Scientist: The target is a TPR repeat-containing protein from Planctomycetota: MSRREKIEAMLVDDPTDTFLRYSLAMEFRSEGNSEQSLEKLGELTRDKEPYVPAFFMAGQQLVELGRVDEARGMLRDGIEEARRQGNSHAAAEMSELLASLGSLGEGSDADEDDDL

The starting binder is a nanobody, numbered sequentially along its chain: QVKLQQSGGGLVQPGGSLRLSCAASESLGNFLITGWYRQAPGNQRELVATITLGGSTNYADSVKGRFTISRDNAKNTVYLQMNNLEPGDTAVYYCNLVRPKSFSSTEKYWGQGTQVTVSS

A model of the two together, with the target as the first chain:
């Protein structure tokens, strides 16, 4: 029984558990199933209480796949959410990754600026 | 522990060319982004060029069309080809490798720095 199948079985009993859902996304990633992984991470970013690590991990996967514009968008959204949650460490880490993608300080690479 | 060894700097006249090299002690496939930064005396370190694992590149406006980032995965080496050098390009150049980590962090590795001096 694969690690993914074990996590799926645990989710039958606890279908809303954030850590299990995140773990499932990471197992899809490790299996090379990037589309399923990104889908599951996207769900976590849209939860009533968004899971900040999901923004960061989705951003990293998008960079790995060469989808850099999408990665910038995910990281900007994650930074905003991390700040709203008072998680300054996560906001700083995502900001550093965003800067490495060539942002000239903020919003210069997108059609719609965020007033952060 | 990742080790980075830089080479290729030196003194060059305006209009000249240099190629910087940065050899990593492990596969470049382990890093999300690799790139080059520079720092002139009295200035903050600034991004020069980056290349993602997927091959997307980004350049500072001041170097576009003159500098090219590339990599050789067989040699675990990232390069910066610098053409048509100007006195304003004088700086210490650092290679940078960024490794992904789980959750809200990355690990960053820096080369030792290599001096580039553009002077007549």
């Amino acid at each position: 029984m694969s690690r993914r199948e074990k996590i799926e079985a645990m989710l039958v009993d606890d279908p809303t558990d954030t850590f299990l859902r995140y773990s499932l996304a990471m197992e899809f990633r490790s299996e090379g199933n990037s589309e399923q992984s990104l889908e599951k991470l996207g769900e976590l970013t849209r939860d009533k209480e968004p899971y900040v690590p999901a923004f960061f991990m989705a951003g990293q996967q998008l960079v790995e796949l060469g989808r850099v514009d999408e990665a910038r968008g995910m990281l900007r959204d994650g930074i905003e959410e991390a700040r709203r949650q008072g998680n300054s460490h996560a906001a700083a880490e995502m900001s550093e990754l965003l800067a490495s993608l060539g942002s000239l300080g903020e919003g210069s690479d997108a059609d719609e600026d965020d007033d952060l | 522990q990742v080790k980075l060894q830089q080479s290729g700097g030196g003194l060059v006249q305006p209009g000249g060319s240099l190629r910087l090299s940065c050899a990593a002690s492990e596969s470049l496939g382990n890093f999300l982004i690799t790139g080059w930064y520079r720092q002139a005396p009295g200035n903050q370190r600034e991004l020069v060029a980056t290349i993602t694992l997927g091959g997307s590149t980004n350049y500072a406006d001041s170097v576009k069309g003159r500098f090219t980032i590339s990599r050789d995965n067989a040699k675990n080496t990232v390069y910066l080809q610098m053409n048509n050098l100007e006195p304003g390009d004088t700086a210490v150049y650092y290679c940078n490798l960024v490794r992904p980590k789980s959750f809200s962090s990355t690990e960053k590795y820096w080369g030792q720095g290599t001096q580039v001096t553009v002077s007549s």

How does it sit?

Colleague: Every structure and outcome here is computed, not measured. The nanobody lies across target helices. Its CDR1 residues L32 and I33 cover a patch including target V63, L97 and L101, with CDR2 alongside. In CDR3, F103 touches target F19, Y22 and P53, while residues 104 to 108 follow the helix bearing target A90, E93 and E96.

Scientist: The first step is I33→Y, where the binder's isoleucine rests on target L97 and L101. Is binding lost?

Colleague: Yes, predicted binding declines, and no reliable pose emerges. Tyrosine may be too bulky against those leucines. I33 stays.

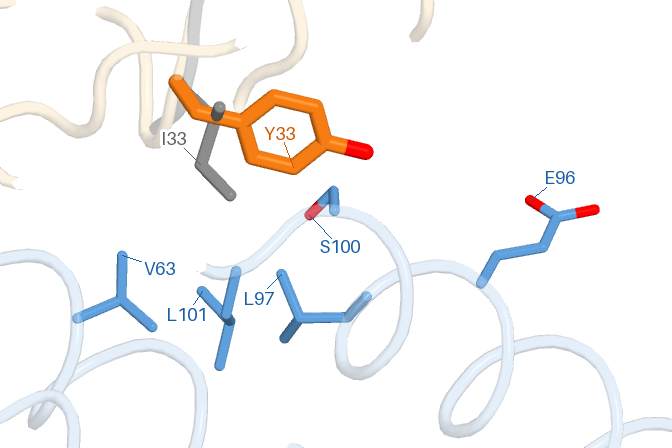
I33→Y near target L97, S100 and L101, with the old side chain gray, the new one orange and target residues blue. Only one of the repeated predictions is pictured each time, with dashes for its possible hydrogen bonds; the text counts only contacts that most of the models share.

Scientist: Binder T50, in CDR2, hydrogen-bonds to the backbone of target S100. Does T50→Q weaken binding?

Colleague: Yes, it is predicted to, so T50 stays. The variant's placement is uncertain, but glutamine's polar group may reach too far to make the same bond.

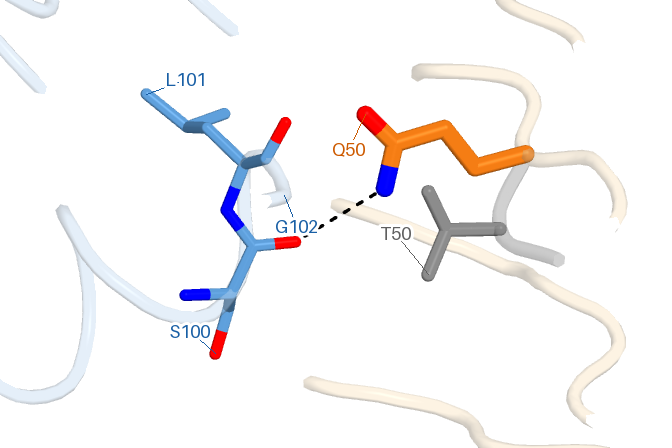
T50→Q beside target S100, L101 and G102.

Scientist: In CDR3, K108 forms a salt bridge with target E96. Is binding impaired by K108→N?

Colleague: Yes, impaired in the prediction, and the mutation is dropped. There is no dependable structure, though a short, neutral asparagine cannot make a salt bridge, which is the likely cost.

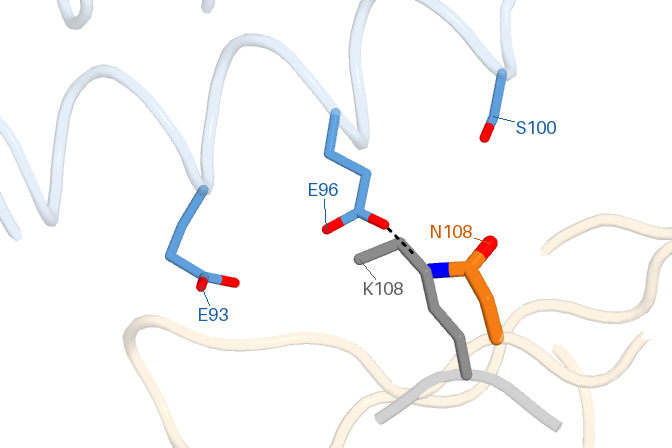
K108→N with target E93, E96 and S100.

Scientist: Binder S102, also in CDR3, grazes target M57. Will the target be bound less tightly after S102→V?

Colleague: No, about equally tightly, as modelled. Valine meets target M26 and its backbone hydrogen-bonds to target Y22, but these contacts bring no evident benefit. S102 remains.

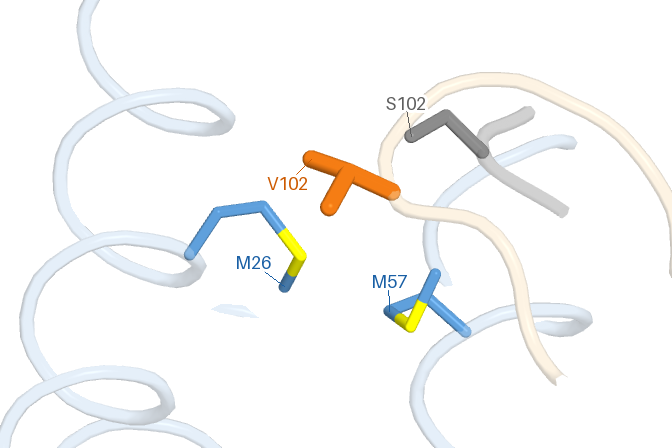
S102→V near target M26 and M57.

Scientist: Determine whether binding rises after S56→T/P100→L. In CDR2, S56 brushes target G66 and V68, and in CDR3, P100 lightly touches target Q60 and E64.

Colleague: No, predicted binding falls, and neither is kept. With two mutations and no trustworthy pose, this step cannot show which is responsible.

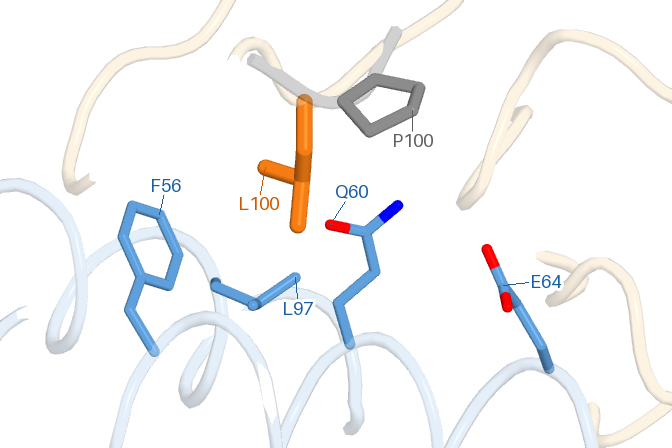
P100→L among target F56, Q60, E64 and L97.

Scientist: T52 in CDR2 leans on target V63. Would T52→D likely compromise the binder's hold?

Colleague: Yes, the predictions suggest so, and T52 stays. The new geometry is uncertain, but placing a charge against a nonpolar valine probably costs hydration without compensation.

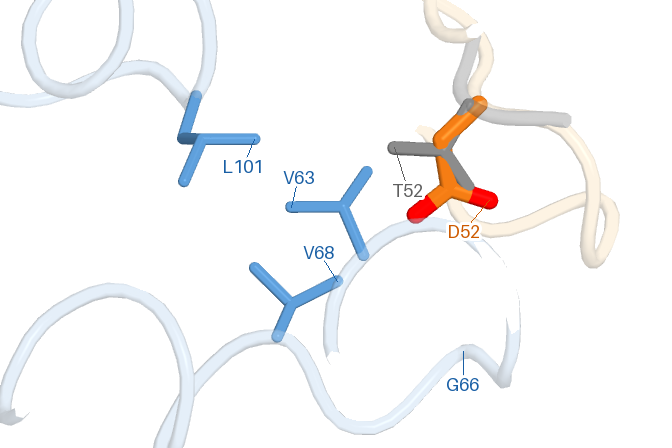
T52→D laid onto the earlier design's pose, with target V63, G66, V68 and L101.

Scientist: T106 in CDR3 touches target F56, and its backbone hydrogen-bonds to target E93. Is binding lost with T106→H?

Colleague: No, it's predicted to be preserved. Histidine keeps the backbone bond, adds a hydrogen bond to target E93 and lies against E93, E96 and L97. However, it leaves target F56, and binder F103 loses target F19. Gains and losses may cancel, and histidine is not adopted.

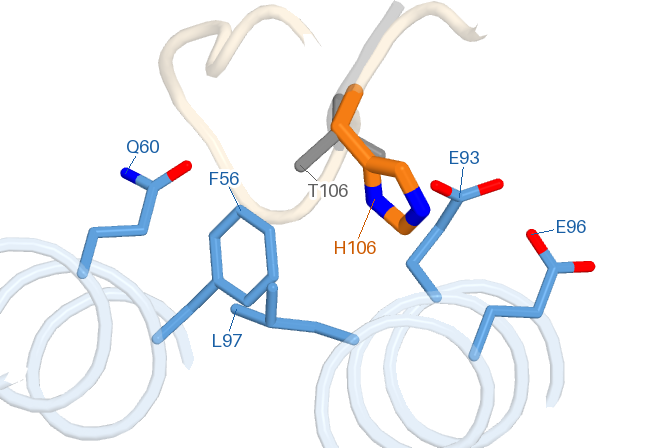
T106→H with target F56, E93, E96 and L97.

Scientist: In CDR2, L53 rests against target E64, while S56 skims target G66 and V68. Does L53→W/S56→G weaken binding?

Colleague: Yes, computed binding weakens, with no convincing placement of the binder. Tryptophan might crowd the site, or glycine might loosen the loop. Both are discarded.

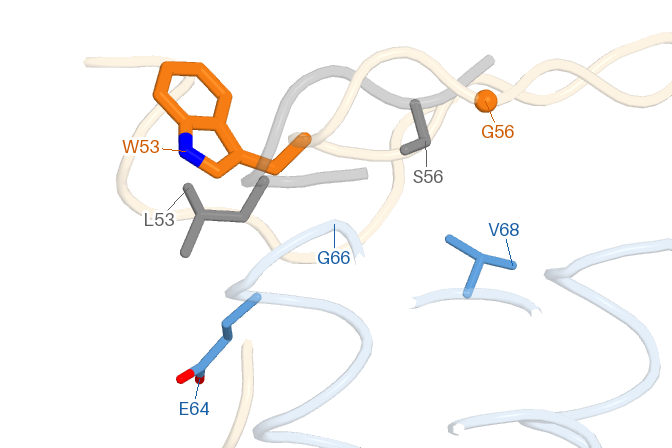
L53→W/S56→G near target E64, G66 and V68.

Scientist: Is binding impaired by P100→L alone, replacing the binder proline that grazes target Q60 and E64?

Colleague: Yes, it's predicted to be impaired, so this mutation could account for the earlier decline with S56→T. The pose is unresolved, but proline restricts the backbone and may hold CDR3 in shape. The working design is still the starting one.

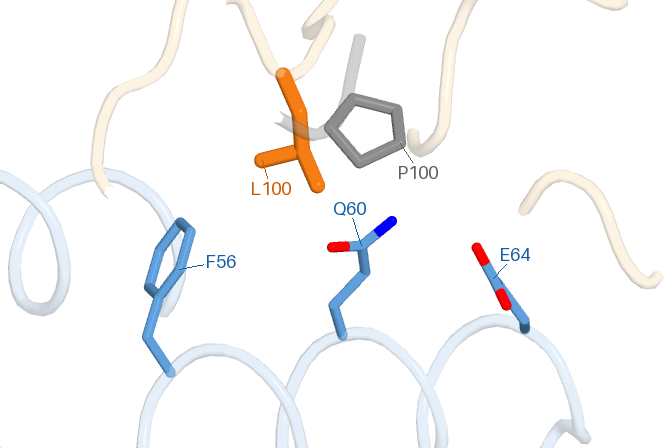
P100→L beside target F56, Q60 and E64.

Scientist: Back to the binder lysine paired with target E96. Will the target be bound less tightly after K108→R?

Colleague: No, more tightly, according to the prediction. Arginine keeps the salt bridge and hydrogen-bonds to target S100 and the E96 backbone. The pose shifts, taking binder S104 from target A90 to F56. Given the asparagine result, positive charge seems to matter here, and arginine's broad guanidinium group can reach additional partners. R108 enters the working design.

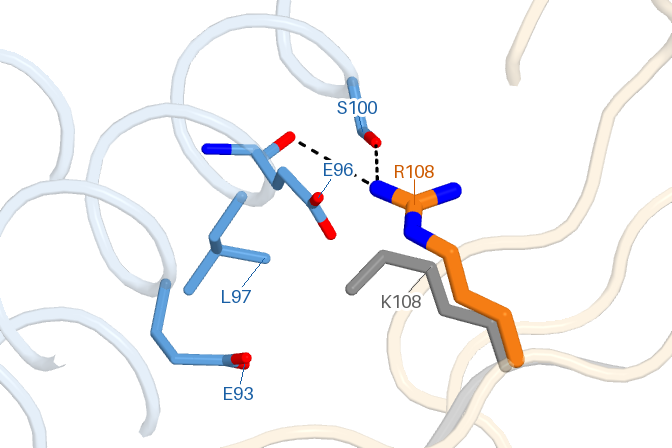
K108→R with target E93, E96, L97 and S100.

Scientist: Determine whether binding rises after G54→S/S104→M. G54 in CDR2 just reaches target V63, and S104 in CDR3 now sits against target F56.

Colleague: Yes, predicted binding rises greatly. The binder shifts again, its S54 hydrogen-bonds to the backbone of target G66, and its M104 nestles against target P53, F56 and A90. A flexible, nonpolar methionine plausibly fills that hydrophobic patch better than serine, but the two contributions cannot be separated. Both are carried forward.

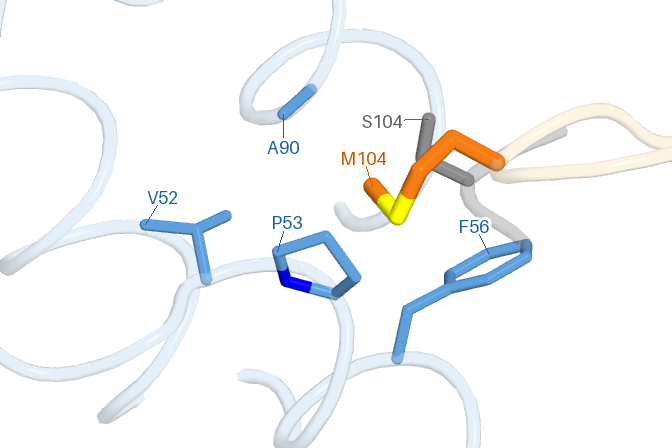
S104→M among target V52, P53, F56 and A90.

Scientist: Binder T106 now has only its backbone bond to target E93. Would T106→I likely compromise the hold?

Colleague: Unlikely; the hold is expected to tighten. Isoleucine keeps that bond and presses against target F56 and E96. Binder N58 also gains target G102, and binder M104 gains target M94. Isoleucine branches like threonine but offers more nonpolar surface, and unlike histidine in the earlier pose it reaches F56, which may explain the gain. It joins the working design.

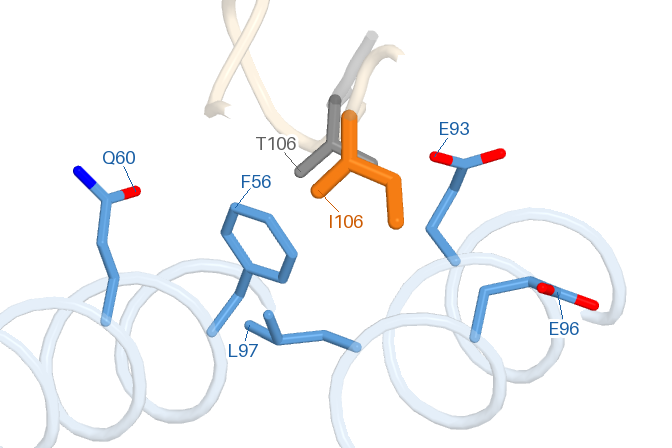
T106→I with target F56, E93, E96 and L97.

Scientist: Binder S56 still brushes target G66 and V68, and V98 in CDR3 hardly meets target S100. Is binding lost with S56→N/V98→L?

Colleague: No, a gain is predicted, and both are kept. Binder N56 settles onto target G66 and V68, while L98 only skims target L97 and S100. Binder L47 and N58 regain target S100 and L101 respectively, and binder M104 makes a backbone hydrogen bond to target H89, though R108 loses its bond to the target E96 backbone. The benefit may come from better seating overall, through either mutation or both.

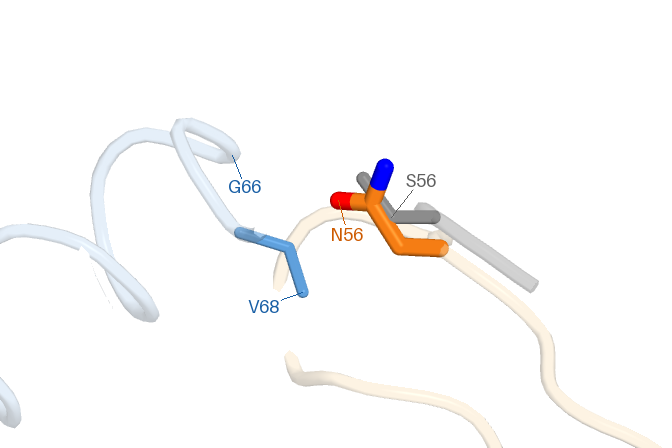
S56→N beside target G66 and V68.

Scientist: L32 in CDR1 lies against target Q60, V63 and E64. Does L32→F weaken binding?

Colleague: Yes, the predicted loss is large. Phenylalanine keeps those neighbours and adds target L97, and binder I33 gains target V63. But binder L47 leaves target S100, binder T52 leaves target V63, and binder S54 loses its bond to target G66. The larger ring may wedge CDR2 and the framework away. L32 stays.

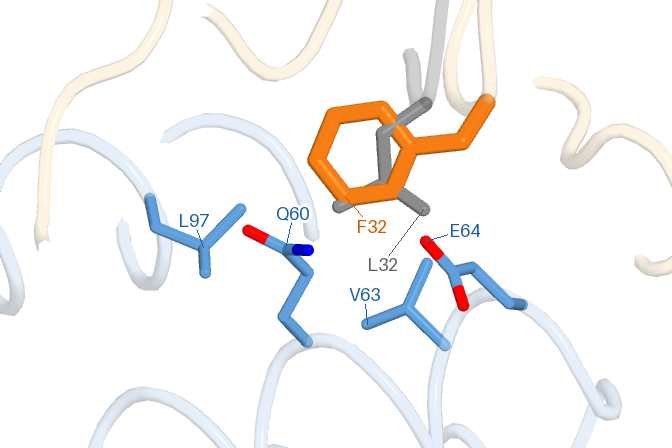
L32→F among target Q60, V63, E64 and L97.

Scientist: G29 in CDR1 has no lasting contact with the target. Is binding impaired by G29→S?

Colleague: No, modelled binding is preserved. Serine finds no steady partner either, which is probably why little changes. G29 remains.

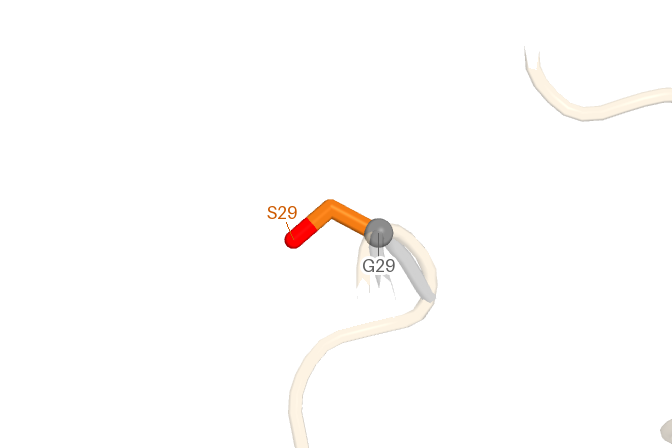
G29→S, with no target residue close enough to be drawn.

Scientist: K101 in CDR3 also lacks a steady contact. Will the target be bound less tightly after K101→R?

Colleague: No, about equally tightly in the prediction. The pose moves, arginine grazes target F56, and binder F103 loses target P53. Unlike R108, this arginine finds no acidic partner, so it may have little to offer. K101 stays.

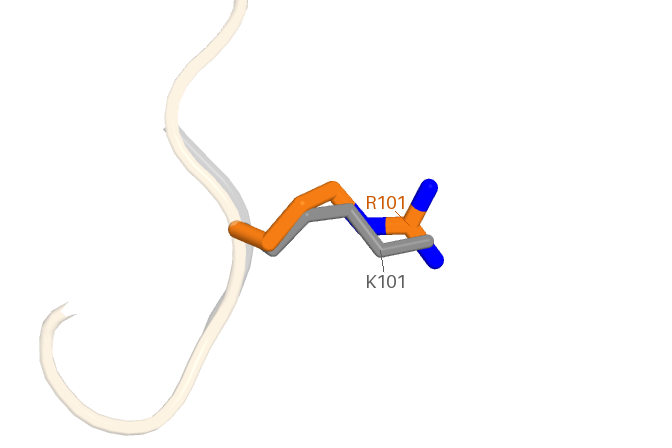
K101→R, with no target residue near enough to be shown.

Scientist: Which design comes out best overall?

Colleague: The one carrying G54→S/S56→N/V98→L/S104→M/T106→I/K108→R. It is predicted to bind far better than the start, with a confidently modelled interface: QVKLQQSGGGLVQPGGSLRLSCAASESLGNFLITGWYRQAPGNQRELVATITLSGNTNYADSVKGRFTISRDNAKNTVYLQMNNLEPGDTAVYYCNLLRPKSFMSIERYWGQGTQVTVSS

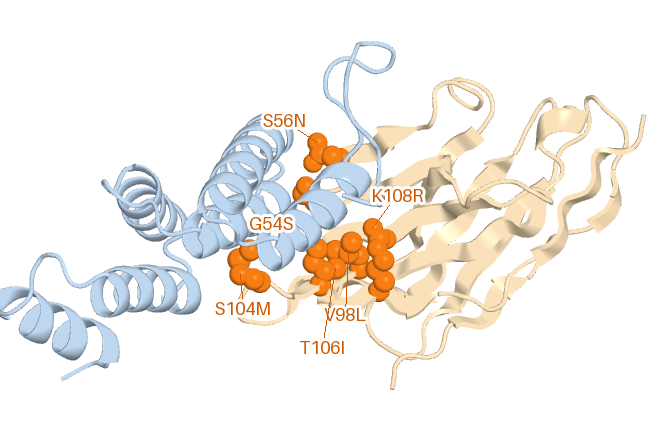
The whole final complex, target pale blue and binder pale orange, with side chains that differ from the start as orange spheres.

Scientist: What does this target want from a binder?

Colleague: The predictions favor nonpolar CDR3 side chains around target F56. Binder M104 covers it along with target P53, A90 and M94, binder I106 spans from it to target E96 and L97, and binder P100 and F103 touch target F56 and P53 respectively. Backbone hydrogen bonds to target H89 and E93 line this stretch. Binder position 108 does best with a positive charge, especially arginine reaching target E96 and S100.

In CDR2, they favor compact, neutral polar residues: T50 and S54 bonding to the target backbone, T52 against target V63, and N56 and N58 beside the loops at target G66 and G102. S54, N56, L98 and M104 each arrive in a pair, so their individual worth is uncertain.

They favor keeping aliphatic side chains at binder 32 and 33, and argue against aromatic rings there, glutamine at 50, aspartate at 52, leucine at 100 and asparagine at 108. An added contact is a poor guide on its own, because predicted binding can fall when the rest of the interface comes unseated.